Editing a minibinder against a pyridoxamine 5'-phosphate oxidase family protein

The starting design is a helical minibinder of 66 residues: MTEKEIDKLFEESPDNMREVIKKILERIAESDDEDDDELLFKILKVAQKFDDEEILAMIRKLFVPD

Its target is a pyridoxamine 5'-phosphate oxidase family protein from Nitrososphaerota, possibly a single domain: MIQYLIDSDIPIRLACLSTSDWPAVVSLWYVYRGEKFYCATQNTAKIVKYLRCSPKCGFEIAGDRFPYRGIRGYGKASILKDKGEDILRLLVQKYFKGKETSRLYKLLLSEKHLQDEVAIEVAPVSMFEWDYKERMSDSV

Here is the predicted structure of the unmutated complex.
């Protein structure tokens, strides 16, 4: 597994079935623990509704700069209502890099925000790595 | 601007209305007014509801420390 991608600031992209049967793709912050991916978002988010209805999802973690490398797979999502705050605190530690005075940091951890936060747990069924050695131009 | 008004923009907004939200976010980022933090929170909540990656990415760009 490409551990440096898992430890990076690169978000996970989750692909899932929307309620209109069109595929949906959402980028989320994540942490990887106990061989699962954990995200957090608001209980009102459309992705939460979609995953409750259809928990099978695809996922990708990939940089957009040379060398192009990534992790891709599919798995099953669970919505954990009682884990939202715990996971969000891990996410802000990872993505804010300890800079706890940010205006956004304070808003994310405010009581009004935390009361609606839920965790998304993704349990991989299949996962693989790729590494392209050729340059890919014109990523903007 | 109320949360309901922001919600309606995201629900019904053409892409050009998204430019209005971006300009508001830039103005908030240049300010340390607590009333502007309340507006930022409303925009954040609605953008999260709709999984609006463009607006969420801009919020992260403007407000997450380098």
């Amino acid at each position: 597994m490409i551990q440096y991608l898992i430890d990076s600031d690169i978000p996970i992209r989750l692909a899932c079935l929307s309620t209109s049967d069109w595929p949906a793709v959402v980028s989320l912050w994540y942490v990887y623990r106990g061989e699962k991916f954990y995200c957090a978002t608001q209980n009102t988010a459309k992705i939460v509704k979609y995953l409750r209805c259809s928990p099978k999802c695809g996922f990708e973690i990939a940089g957009d700069r040379f060398p192009y490398r990534g992790i891709r797979g599919y798995g099953k999502a669970s919505i954990l209502k009682d884990k939202g705050e715990d996971i969000l605190r891990l996410l802000v530690q990872k993505y804010f890099k300890g800079k706890e005075t940010s205006r956004l940091y304070k808003l994310l951890l405010s009581e009004k925000h935390l009361q609606d936060e839920v965790a998304i747990e993704v349990a991989p069924v299949s996962m693989f790595e790729w590494d392209y050695k050729e340059r890919m131009s014109d990523s903007v | 601007m109320t949360e309901k008004e922001i919600d309606k923009l995201f629900e019904e907004s053409p892409d050009n209305m998204r430019e209005v939200i971006k300009k508001i976010l830039e103005r908030i980022a240049e300010s340390d007014d607590e009333d502007d933090d309340e507006l930022l929170f409303k925009i954040l909540k609605v953008a999260q509801k709709f999984d609006d990656e463009e607006i969420l990415a801009m919020i992260r760009k403007l407000f997450v420390p380098d």

None of these binders has been made or assayed; all structures and binding effects are computed.

Binder helix 3 lays Leu40 and Phe41 against target Leu107, while its Lys45 and Gln48 reach target Gln42. Binder Asp37 forms a salt bridge with target Arg103. On helix 4, Ile59 and Phe63 meet target Leu104, and Arg60 rests on target Trp29. The tail follows the target loop around Phe96 and Lys99. This is the initial working design.

Candidate 1, p.Lys49Leu/p.Arg60Lys/p.Phe63Val, is predicted to diminish binding sharply. No reliable pose emerges, so new contacts cannot be read. The smaller side chains at 60 and 63 may cover target Trp29 and Leu104 less well.

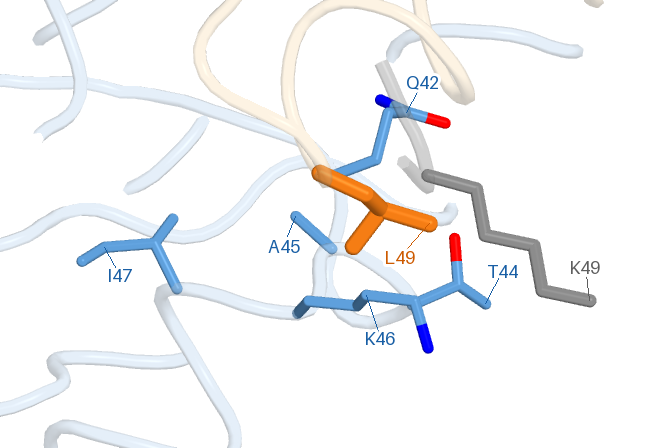
The p.Lys49Leu variant overlaid on the earlier pose near target Thr44 and Lys46, with the old side chain gray, the new orange and target residues blue. The close-ups each come from a single predicted structure, whose polar contacts are dashed; only those that persist from model to model count as bonds in the text.

With candidate 2, p.Ser31Asp/p.Phe63Leu/p.Val64Met, computed binding goes far down. Leu63 and Met64 both touch target Leu104, but binder Ile59 leaves it, and positions 28 and 31 lose their backbone hydrogen bonds to target Arg103. Repacking near the tail may unsettle this whole patch.

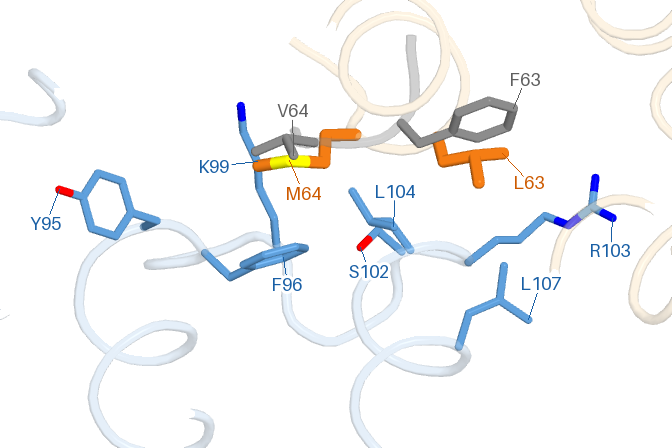
Edits p.Phe63Leu/p.Val64Met beside target Phe96, Arg103 and Leu104.

Candidate 3, p.Ile28Gln/p.Asp37Gln/p.Glu53His, is expected to hurt. Neutral Gln37 gives up the salt bridge to target Arg103, which plausibly outweighs the new packing of His53 against target Val26 and Ser27.

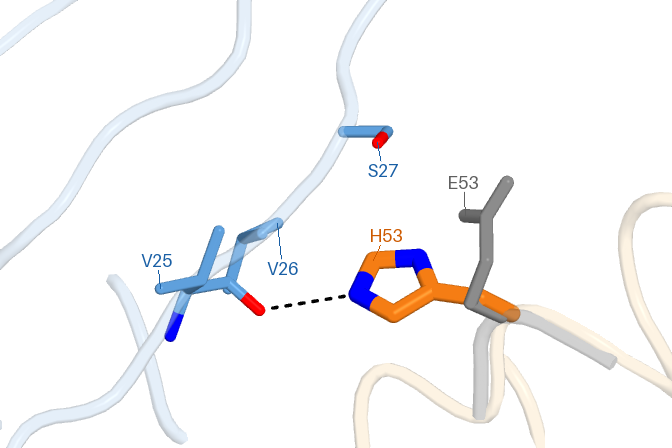
Edit p.Glu53His beside target Val25, Val26 and Ser27.

Candidate 4, p.Phe41Leu/p.Asp51Asn/p.Pro65Asn, leaves computed binding about level. Leu41 loses target Leu107, and Asn51 loses a hydrogen bond to the backbone of target Lys46. Asn65 trades packing for a hydrogen bond to target Lys99, and binder Glu38 pairs with target Lys112, so gains may offset losses. The edits are not kept.

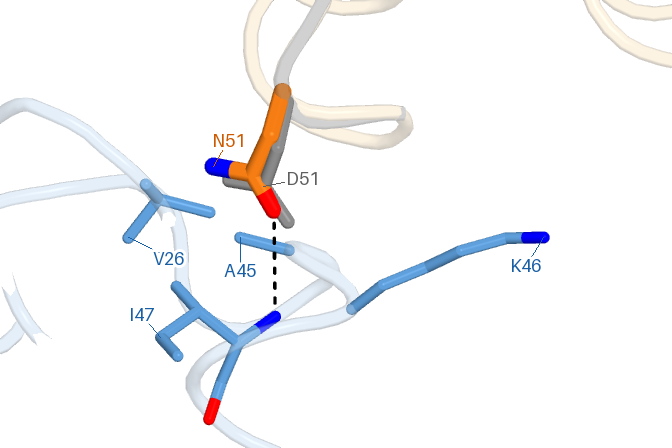
Edit p.Asp51Asn near target Val26, Lys46 and Ile47.

Candidate 5, p.Ser31Asp/p.Phe41Leu/p.Phe50His, is predicted to boost binding. His50 hydrogen-bonds to target Lys46, where phenylalanine only packed. Asp31 keeps the backbone bond to target Arg103, and neighbouring Asp32 gains a salt bridge to it. Leu41 stays against target Lys112 and His113. Polar partners for the target's positive charges may explain the gain, though no edit is isolated. This becomes the working design.

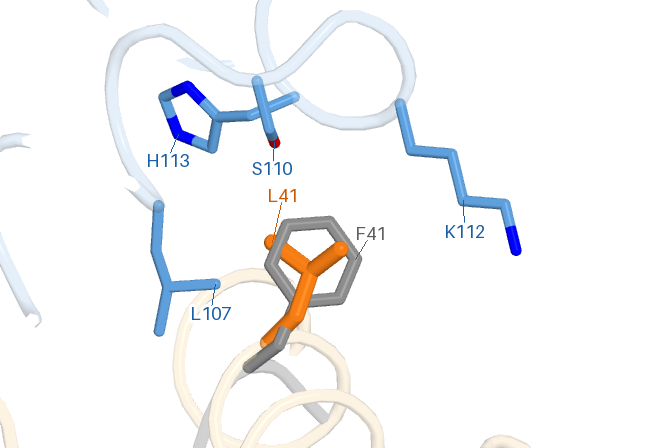
Edit p.Phe41Leu among target Leu107, Lys112 and His113.

For candidate 6, p.Leu40Arg/p.Leu41Ser/p.Gln48Arg, computed binding drops steeply. The binder cannot be placed with confidence. A charge facing target Leu107 and a small serine at 41 probably strip helix 3 of its hydrophobic footing.

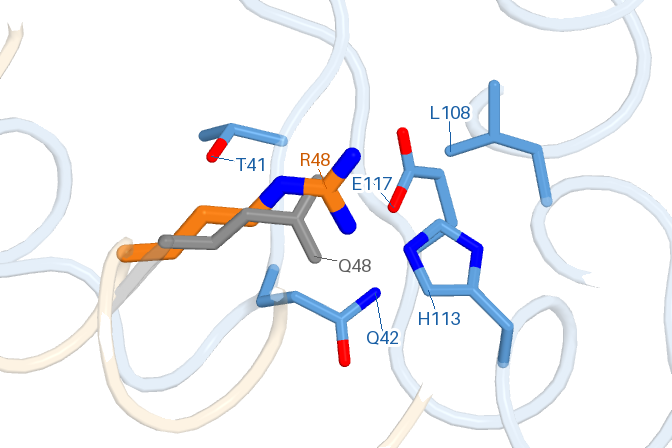
The p.Gln48Arg variant overlaid on the earlier pose near target Gln42, His113 and Glu117.

Candidate 7, p.Glu38Asp/p.His50Gln/p.Glu53Asn, is expected to hurt. Asp38 remains peripheral, Gln50 keeps the hydrogen bond to target Lys46, and Asn53 adds bonds to the backbone of target Val25 and Ser27. These contacts do not explain the decline, which may reflect binder Leu44 and Arg60 leaving target Leu104.

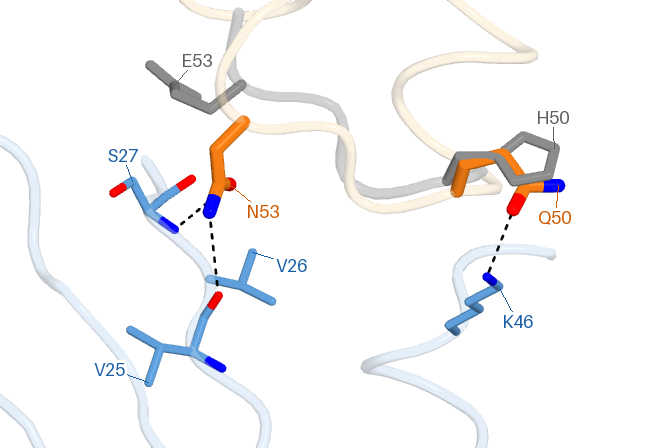
Edits p.His50Gln/p.Glu53Asn with target Val25, Ser27 and Lys46.

Candidate 8, p.Gln48His/p.Arg60Val/p.Pro65Tyr, is predicted to diminish binding greatly. Its pose is uncertain. Histidine may not reproduce the hydrogen bond from Gln48 to target His113, and valine lacks the reach of Arg60 toward target Trp29.

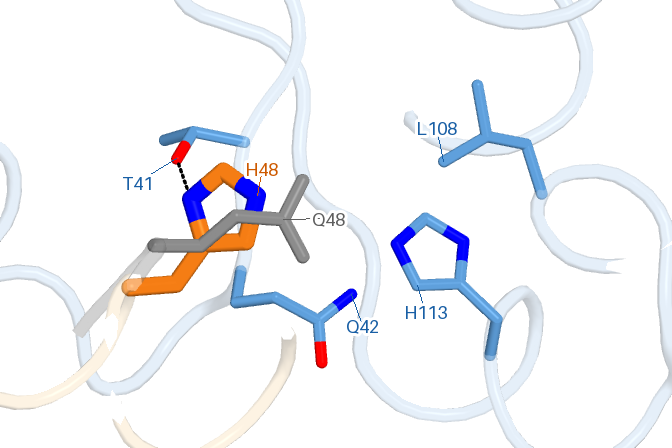
Edit p.Gln48His near target Gln42 and His113.

Under candidate 9, p.Leu41Met/p.Asp51Asn/p.Arg60Gln, computed binding falls a long way. Met41 exchanges target Lys112 for Leu107, Asn51 loses the bond to the backbone of target Ile47, and Gln60 only grazes target Trp29 and Leu104. Since candidate 4 accommodates Asn51, the lost arginine packing is a likelier cause.

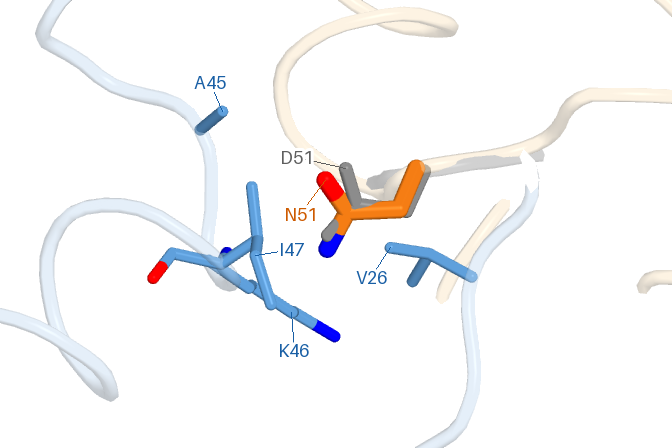
Edit p.Asp51Asn beside target Val26 and Ile47.

Candidate 10, p.Glu38Gln/p.Gln48Asn/p.Asp51Asn, is expected to hurt badly. There is no dependable pose to inspect. Asn48 keeps the amide but is a carbon shorter, perhaps too short to span target Gln42 and His113.

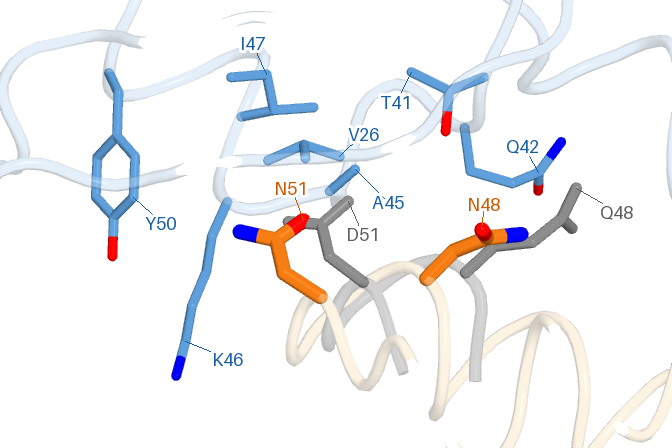
Edits p.Gln48Asn/p.Asp51Asn near target Gln42, Lys46 and Ile47.

Candidate 11, p.Leu44Phe/p.Glu53Tyr/p.Phe63Leu, sends computed binding far down. Tyr53 settles against target Ser27, but Phe44 shifts from target Leu104 to Leu108, and Leu63 loses both the packing on target Arg103 and the backbone bond to Leu104. Binder Arg60 also leaves that leucine, suggesting that uncovering it is costly.

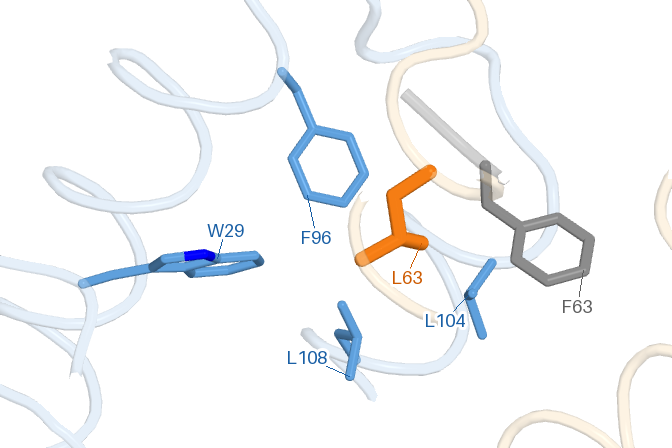
Edit p.Phe63Leu near target Trp29, Phe96 and Leu104, with the old binder overlaid on the new pose.

Candidate 12, p.Asp37Tyr/p.Leu40Trp/p.Glu53Ser, is predicted to diminish binding severely. No convincing placement results. Tyrosine cannot form the salt bridge to target Arg103, and tryptophan may be too bulky against target Leu107.

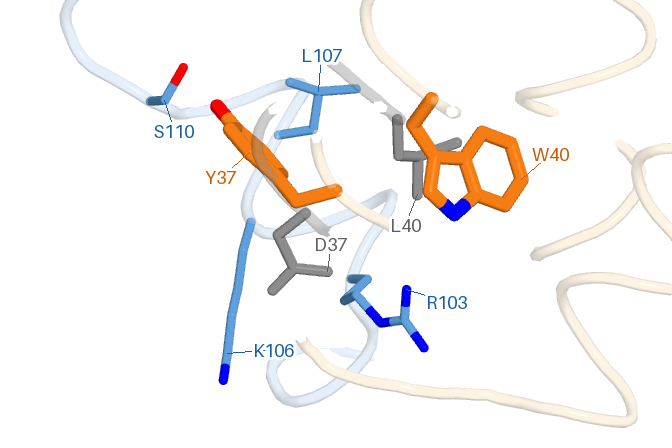
Edits p.Asp37Tyr/p.Leu40Trp by target Arg103 and Leu107.

Candidate 13, p.Gln48Lys/p.Ile59Gln/p.Arg60Tyr, is expected to hurt greatly. Lys48 gains a salt bridge to target Glu117, and Tyr60 adds contacts with target Tyr95 and Phe96. However, polar Gln59 scarcely reaches target Leu104, binder Phe63 loses its backbone bond there, and binder Asp32 parts from target Arg103. The lost contacts appear to matter more than the new ones.

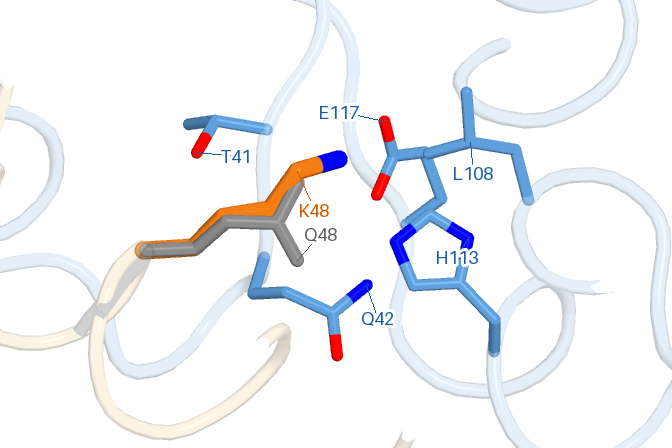
Edit p.Gln48Lys with target Gln42, His113 and Glu117.

With candidate 14, p.Val64Met/p.Pro65Asn/p.Asp66Gln, computed binding goes up. Flexible Met64 lies against the rings of target Trp29 and Phe96 and makes a backbone bond to target Ser102. Asn65 rests on target Lys99. Gln66 hydrogen-bonds to target Arg103, including backbone to backbone, where aspartate hardly met the target. The tail seems to fit better as a unit, and all three edits join the working design.

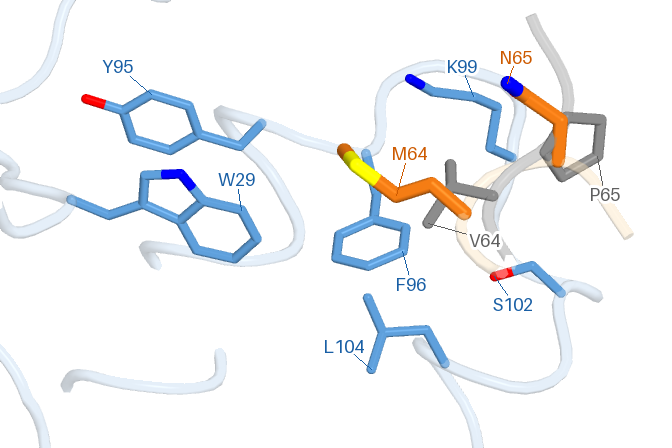
Edits p.Val64Met/p.Pro65Asn near target Trp29, Phe96 and Lys99.

Candidate 15, p.Asp37Gly/p.Leu41Ile/p.Arg60Leu, is predicted to diminish binding sharply. Ile41 and Leu60 still pack against the target, but target Arg103 loses its salt bridge from position 37 and its backbone bonds from binder Ile28 and Asp31. Glycine may also loosen helix 3.

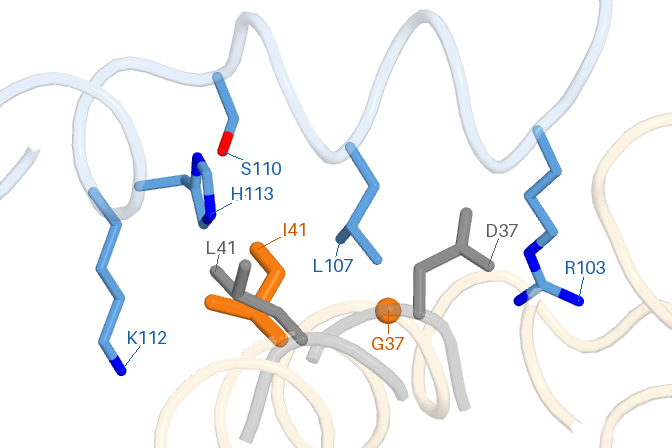
Edits p.Asp37Gly/p.Leu41Ile near target Arg103, Leu107 and Lys112.

For candidate 16, p.Asp32Val/p.Leu41Tyr/p.Lys45Arg, predicted binding is essentially unchanged. Val32 forfeits a salt bridge to target Arg103, while Tyr41 adds packing on target Leu107 and Arg45 preserves the pairing with target Asp116. These effects may cancel, and the working design stays as it is.

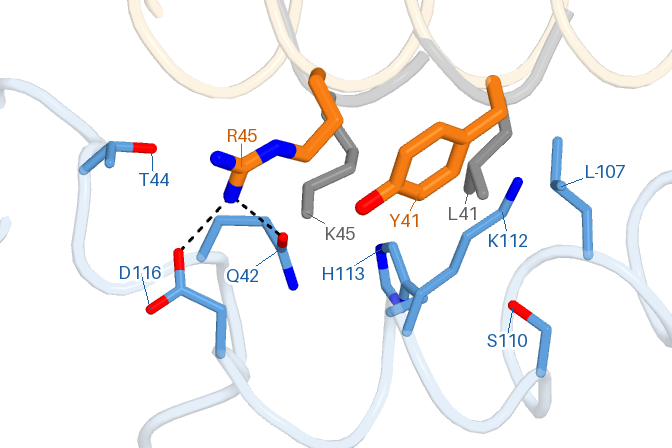
Edits p.Leu41Tyr/p.Lys45Arg with target Gln42, Leu107 and Asp116.

Candidate 17, p.Lys49Gln/p.Met64Ala/p.Gln66Glu, brings computed binding down. Gln49 keeps lysine's contacts, but Ala64 no longer reaches target Trp29, and Glu66 leaves target Arg103 for a backbone bond to Thr101. Binder His50 also loses its bond to target Lys46. A poorer tail fit is a plausible cause.

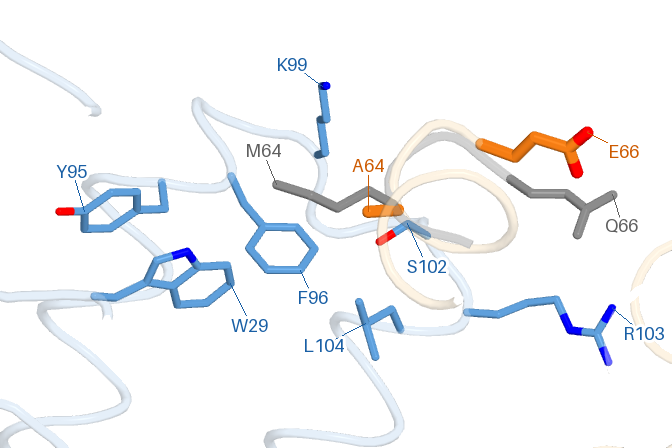
Edits p.Met64Ala/p.Gln66Glu near target Trp29, Phe96 and Arg103.

Candidate 18, p.Asp32Lys/p.Leu41His/p.Phe63Leu, is expected to hurt severely. The binder adopts a different pose, in which none of the edited residues holds a lasting contact. Lys32 may be repelled by target Arg103, compounding weaker packing at 41 and 63.

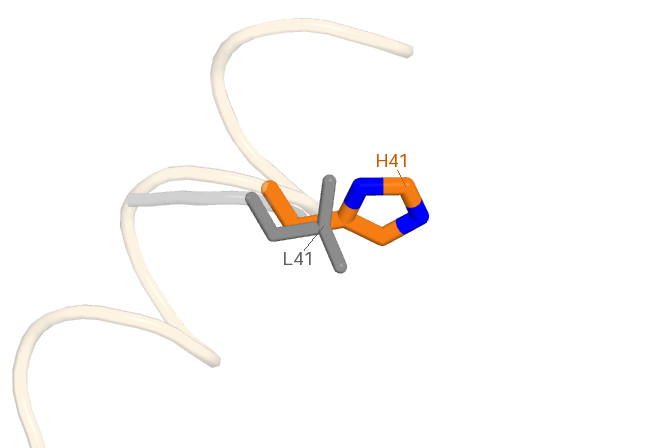
Edit p.Leu41His, with the old binder overlaid on the new pose and no target residue near enough to draw.

The best design by predicted binding is candidate 14, which carries p.Ser31Asp/p.Phe41Leu/p.Phe50His/p.Val64Met/p.Pro65Asn/p.Asp66Gln and has a confidently modelled interface: MTEKEIDKLFEESPDNMREVIKKILERIAEDDDEDDDELLLKILKVAQKHDDEEILAMIRKLFMNQ

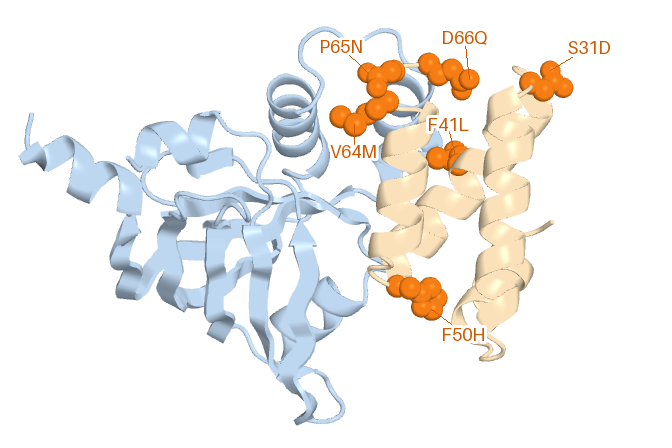
The final complex, with the target pale blue, the binder pale orange and side chains changed from the start as orange spheres.

Because the edits come in groups, preferences at single positions are inferences. The predictions favor surrounding target Arg103 with acidic side chains and backbone hydrogen bonds, with binder Asp37 seemingly harder to spare than Asp32. Next to that charge they favor hydrophobic cover: binder Leu40 on target Leu107, and binder Ile59 and Phe63 around target Leu104. Position 41 accommodates leucine, phenylalanine or tyrosine.

Further along, the predictions favor a positive residue at 45 for target Asp116, glutamine at 48 for target Gln42 and His113, and histidine at 50 for target Lys46, with binder Asp51 bonding to the backbone of target Ile47. Long side chains, binder Arg60 and Met64, suit target Trp29, and Gln66 ties the tail to target Arg103.

They weigh against replacing binder Leu40, Gln48, Arg60 or Phe63, since every candidate that does so fares far worse, even with a similar side chain. They also disfavor removing the acid at 37, or gaining outlying contacts at the expense of those around target Arg103 and Leu104.